Substitutions in a nanobody designed against an SMI1/KNR4 family protein

The target, an SMI1/KNR4 family protein from Bacillales: MIFEKISFYPGKITYEDFDIDINKPLDFEDDGLKEDMFKVQYPDNFILDIGWYSGVNKFNIYIIKDFDWDNPIKKTECDLVDLYSKTETYAVYIRDLLSN

The starting nanobody, numbered sequentially along its chain: EVQLQASGGGLVQPGGSLRLSCAASGITVSTLFMSWYRQAPGKQREVVATISRRGNTYYQDSVEGRFTISRDMAKNTVYLQMNSLKPEDTAVYFCNADDVNDADVEYWGQGTQVTVSS

Every structure here is computed, and every verdict on binding is a prediction rather than a measurement.

1. What does F33I + D102E do to the starting design? The binder's Phe33, in CDR1, rests against Val92 and Tyr93 on a target helix, while Asp102, in CDR3, hydrogen-bonds through its backbone to target Lys74. Prediction: the pair is strongly deleterious. The candidate has no reliable docking position. Losing the aromatic ring may be the cause, but the two substitutions cannot be separated.

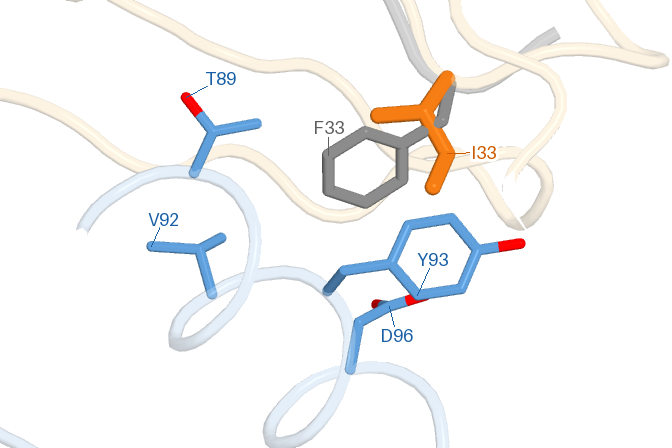
F33I overlaid on the earlier pose near target Val92 and Tyr93, with the old side chain gray, the new one orange and target residues blue. The close-ups each come from a single predicted structure, whose polar contacts are dashed; only those that persist from model to model count as bonds in the text.

2. And F33Y alone? This adds a hydroxyl to the ring lying against target Val92 and Tyr93. Prediction: it is beneficial, and becomes the running best. Tyr33 contacts Tyr93 and Asp96 and hydrogen-bonds to the latter. The binder's Asp98 also gains a hydrogen bond to Tyr93, though some CDR3 contacts with Lys74 and Lys75 disappear. Tyrosine probably suits this spot by offering both a flat surface and a donor for the target's carboxylate.

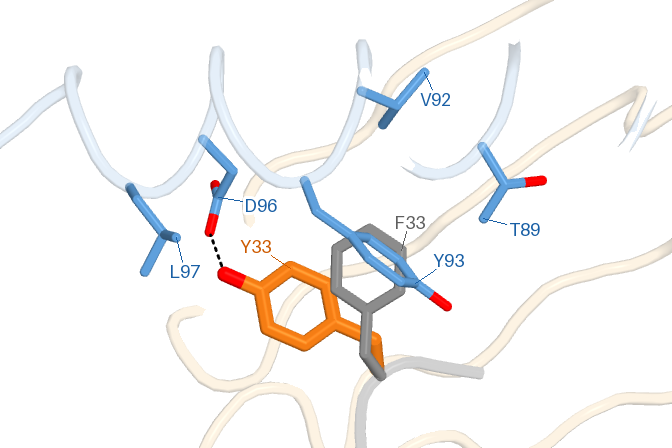
F33Y beside target Val92, Tyr93 and Asp96.

3. How does D98V fare? Asp98, in CDR3, forms a salt bridge with target Lys74 and both touches and hydrogen-bonds to Tyr93. Prediction: affinity decreases sharply. The binder cannot be placed with confidence. Valine has neither a charge nor a side-chain acceptor, so it likely leaves both polar groups without their partner.

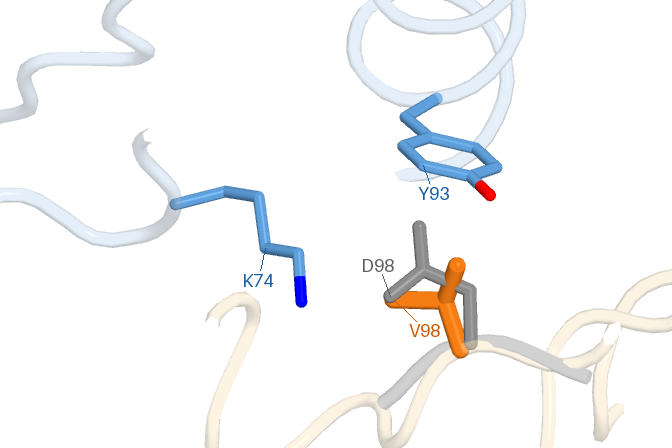
D98V overlaid on the earlier pose, with target Lys74 and Tyr93.

4. What about R53S + R54K in CDR2? Arg53 only grazes target Leu97, while Arg54 lies against and hydrogen-bonds to Asn100. Prediction: the candidate comes out ahead and is the new running best. Ser53 makes no lasting contact, but Lys54 hydrogen-bonds to the backbone of target Asp96 and Ser99. An amine plausibly suits the carbonyls exposed where the helix ends, although removing Arg53 could also contribute.

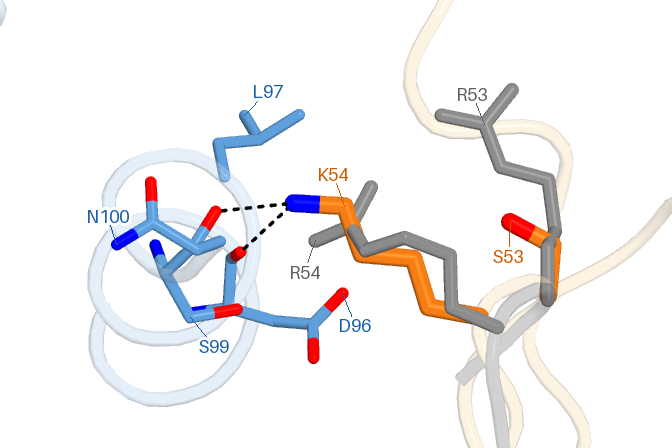
R53S + R54K near target Asp96, Leu97, Ser99 and Asn100.

5. How does CDR3 respond to N101S + A103D? Asn101 brushes target Ile73 and Leu97, and Ala103 sits against Lys74 and Lys75 on a target strand. Prediction: the pair is helpful and is carried into the running best. Ser101 still skims Ile73. Asp103 contacts Lys75 and hydrogen-bonds to its backbone, while binder Val105 loses a backbone bond to Lys74. An acid beside lysines is a reasonable explanation, but neither substitution is tested alone.

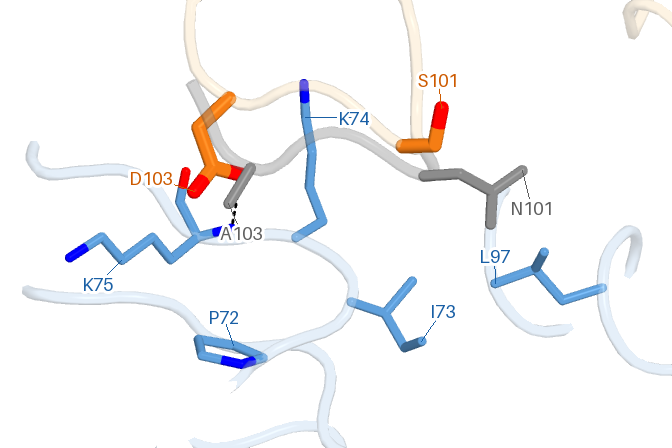
N101S + A103D beside target Ile73, Lys74, Lys75 and Leu97.

6. What follows from Y58M + N96V? Tyr58, in CDR2, covers target Val92, Arg95 and Asp96, and hydrogen-bonds to Asp96. The binder's Asn96, in CDR3, just reaches target Tyr93. Prediction: the pair is harmful. The binder shifts, with Met58 touching Ser7, Val92 and Arg95 and Val96 making no stable contact. Framework Tyr37 loses its hydrogen bond to target Thr89. Methionine cannot replace the hydroxyl's bond to Asp96, which may explain part of the loss.

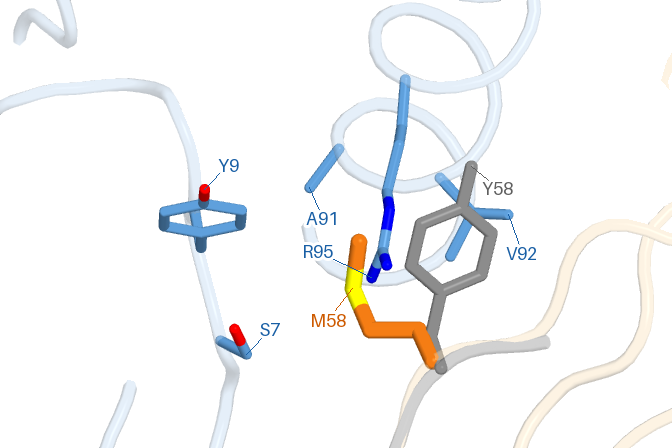
Y58M near target Ser7, Val92 and Arg95, with the old binder overlaid on the new pose.

7. Where does Y33L + D103S land? Tyr33 spans target Tyr93 and Asp96, bonding to Asp96, and Asp103 bonds to the backbone of target Lys75. Prediction: it comes out far behind. Ser103 preserves the contacts with Lys75, but Leu33 touches only Tyr93, and binder Asp98 loses its hold on that same tyrosine. This points toward position 33, though the lost charge at 103 may matter too.

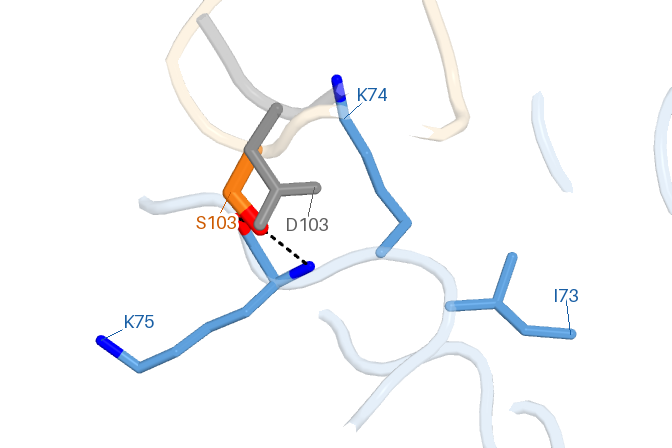
D103S beside target Ile73, Lys74 and Lys75.

8. What happens with S52D? Ser52, in CDR2, sits against target Asp96 and hydrogen-bonds to it. Prediction: the substitution is severely deleterious. No trustworthy complex emerges. The likely reason is that a hydroxyl donor gives way to a negative charge directly beside another negative charge.

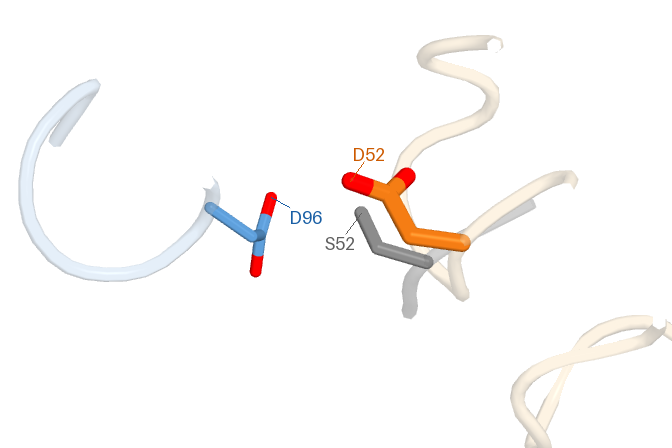
S52D next to target Asp96.

9. What is the effect of K54N + V100T? Lys54 bonds to the backbone of target Asp96 and Ser99, and Val100, in CDR3, leans on target Tyr93. Prediction: affinity falls steeply. Asn54 bonds to target Asn100 instead, as the original arginine did. Thr100 still touches Tyr93, but binder Asp98 no longer does. Both a shorter, uncharged residue at 54 and a more polar one at 100 could be responsible.

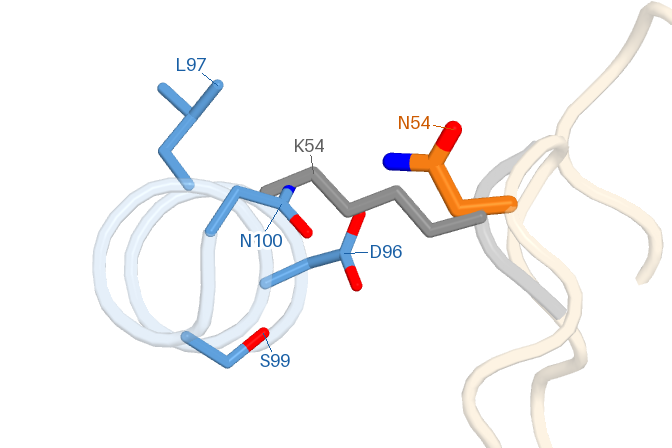
K54N near target Asp96, Ser99 and Asn100.

10. How does Y33Q compare? It puts a flexible amide in place of the ring that contacts target Tyr93 and bonds to Asp96. Prediction: it is very harmful. Gln33 only brushes Thr89, Val92 and Tyr93, and the link from binder Asp98 to Tyr93 vanishes. Being able to donate a hydrogen bond is apparently insufficient without a ring to fill the space and position the donor.

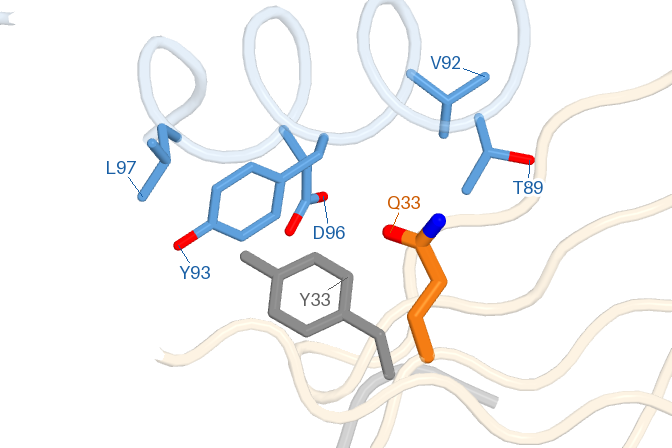
Y33Q among target Thr89, Val92, Tyr93 and Asp96.

11. And Y58N + S101N? Tyr58 lies across target Val92, Arg95 and Asp96, while Ser101, here returned to its starting identity, hardly reaches target Ile73. Prediction: the candidate finishes far behind. Its placement on the target is uncertain. Since earlier designs dock with Asn101, losing the broad tyrosine surface is the likelier cause.

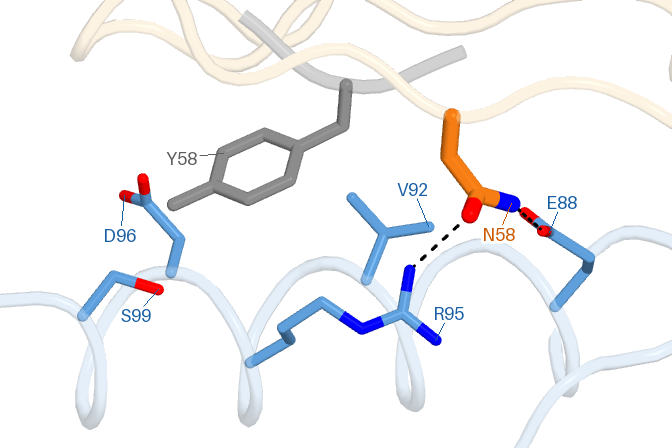
Y58N near target Val92, Arg95 and Asp96.

12. What does N56F bring? Asn56, in CDR2, hydrogen-bonds to target Asp96 and Ser99. Prediction: a large decrease in affinity. Phe56 rests against Asn100 and makes neither bond. Nearby, binder Lys54 loses its bonds to the target backbone and Ser52 fits less closely against Asp96. A bulky nonpolar ring seems to disrupt this whole polar cluster.

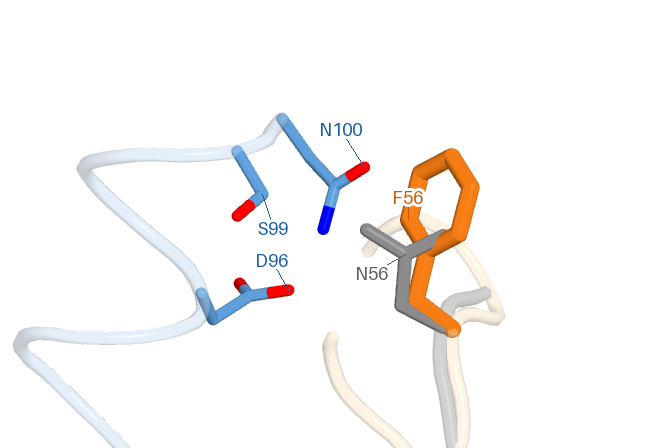
N56F beside target Asp96, Ser99 and Asn100.

13. How does Y58E do? Tyr58 touches target Val92 and the positively charged Arg95, and hydrogen-bonds to Asp96. Prediction: the substitution is deleterious. Glu58 keeps contact with Val92 and Arg95 and forms a salt bridge with the arginine, but loses Asp96. The new ion pair apparently does not repay the missing ring and hydroxyl, perhaps partly because it brings another acid near Asp96.

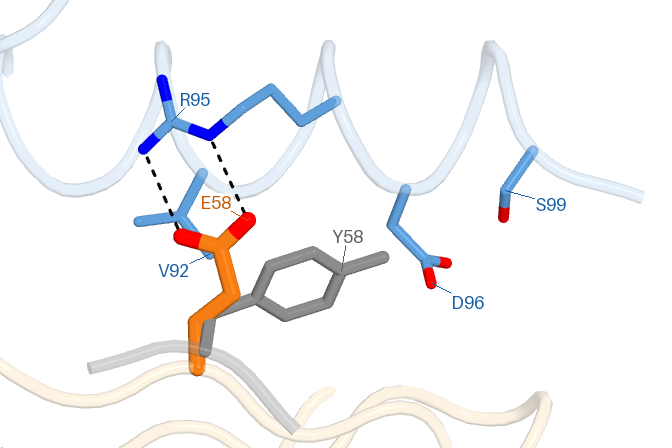
Y58E with target Val92, Arg95 and Asp96.

14. What comes of Y33S? Serine retains a hydroxyl but drops the ring with which Tyr33 reaches target Tyr93 and Asp96. Prediction: it is strongly harmful. Ser33 has no persistent contact. CDR3 gains a backbone bond from Val100 to target Tyr93, but loses the links from Asp98 to Tyr93 and from Asp99 to Lys74. Serine is probably too short to reach the helix or support its neighbors.

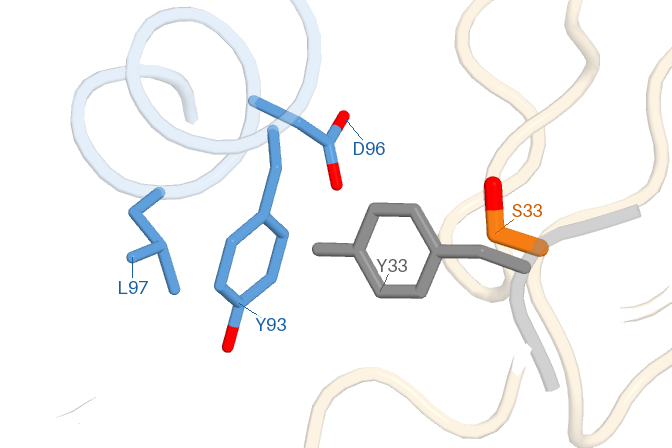
Y33S near target Tyr93, Asp96 and Leu97.

15. What about D99A + V100I in CDR3? Asp99 hydrogen-bonds through its backbone to target Lys74, and Val100 rests on target Tyr93. Prediction: the pair is about neutral, and the running best is unchanged. Ala99 makes the same backbone bond, and Ile100 still meets Tyr93. This suggests that the side chain at 99 matters little and that 100 accepts a slightly larger hydrophobic group.

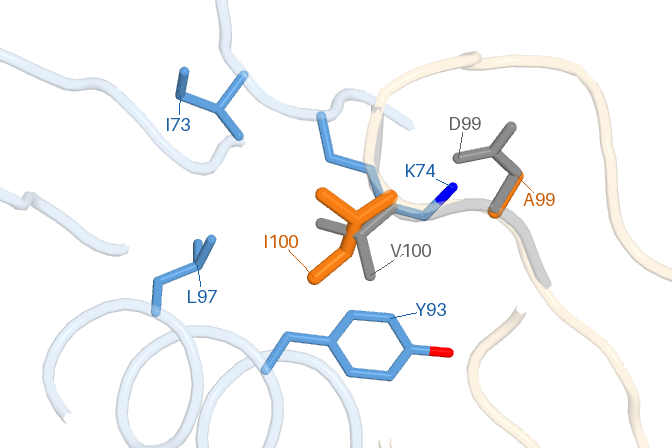
D99A + V100I beside target Ile73, Lys74, Tyr93 and Leu97.

16. How does Y33M + Y58D fare? Both tyrosines lie against the target helix and hydrogen-bond to its Asp96. Prediction: the candidate trails by a wide margin. It finds no dependable binding arrangement. Neither replacement offers a ring or a donor for Asp96, and Asp58 may repel it, though their shares of the loss are unknown.

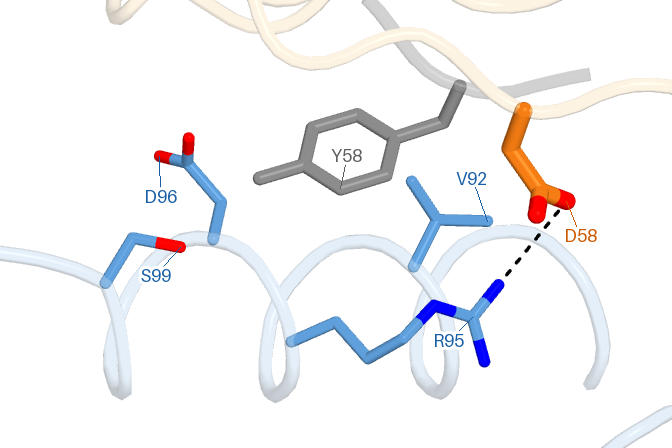
Y58D near target Val92, Arg95 and Asp96.

17. What does T50Y + D98L do? Thr50, in CDR2, touches target Val92, and Asp98 engages target Lys74 and Tyr93. Prediction: the combination is highly deleterious. The model cannot settle on a convincing complex. Leucine, like valine earlier, removes the polar contacts at 98, which could be enough by itself. Tyr50 may also crowd the helix.

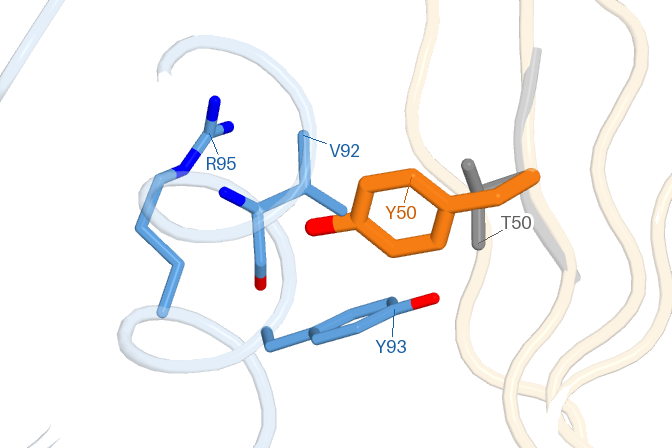
T50Y overlaid on the earlier pose, with target Val92, Tyr93 and Arg95.

18. And T50W + D98K? This enlarges the residue touching target Val92 and reverses the charge paired with target Lys74. Prediction: affinity decreases greatly. The binder moves, leaving Trp50 against Val92 and Lys98 against Thr89, without the salt bridge. Framework Tyr37 loses Ser85 and Thr89, and framework Gln44 loses Ile22. Repulsion from Lys74 and the bulk of tryptophan are both plausible causes.

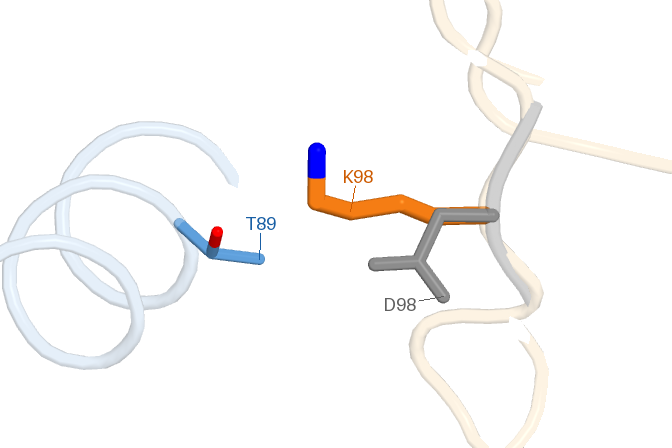
D98K beside target Thr89, with the old binder overlaid on the new pose.

The best design overall is candidate 5, which carries F33Y + R53S + R54K + N101S + A103D. It comes out far ahead of the start in the prediction, with a confidently modelled interface.

Its sequence: EVQLQASGGGLVQPGGSLRLSCAASGITVSTLYMSWYRQAPGKQREVVATISSKGNTYYQDSVEGRFTISRDMAKNTVYLQMNSLKPEDTAVYFCNADDVSDDDVEYWGQGTQVTVSS

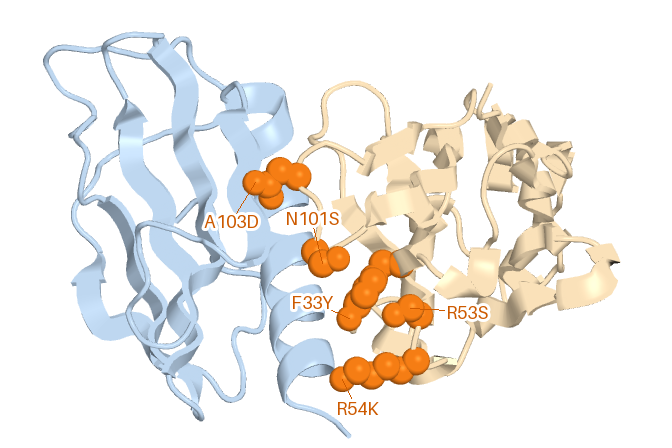
The final complex, with the target pale blue, the binder pale orange and side chains that differ from the start as orange spheres.

What does this target want from a binder? The predictions favor aromatic cover over the helix bearing Val92 and Tyr93, with hydrogen-bond donors gathered around its Asp96. On the binder, that means tyrosine at 33 and 58, small polar residues at 52 and 56, and probably lysine at 54 to reach the backbone at the helix end.

At target Lys74 and Tyr93, the predictions favor aspartate at binder position 98, with a hydrophobic residue at 100 against Tyr93. Binder residues 99 and 102 hold Lys74 through their backbones, and aspartate at 103, beside Lys75, belongs to a helpful pair. Framework Tyr37, Gln44, Val47 and Gln60, along with CDR3 Glu106, complete the modelled interface but are never varied.

The substitutions to avoid, by these predictions, are those that remove either tyrosine ring, bring an acid close to target Asp96, put a large hydrophobic group at binder position 56 or take away the carboxylate at 98. Bulk at 50 is also suspect, though it appears only alongside substitutions at 98.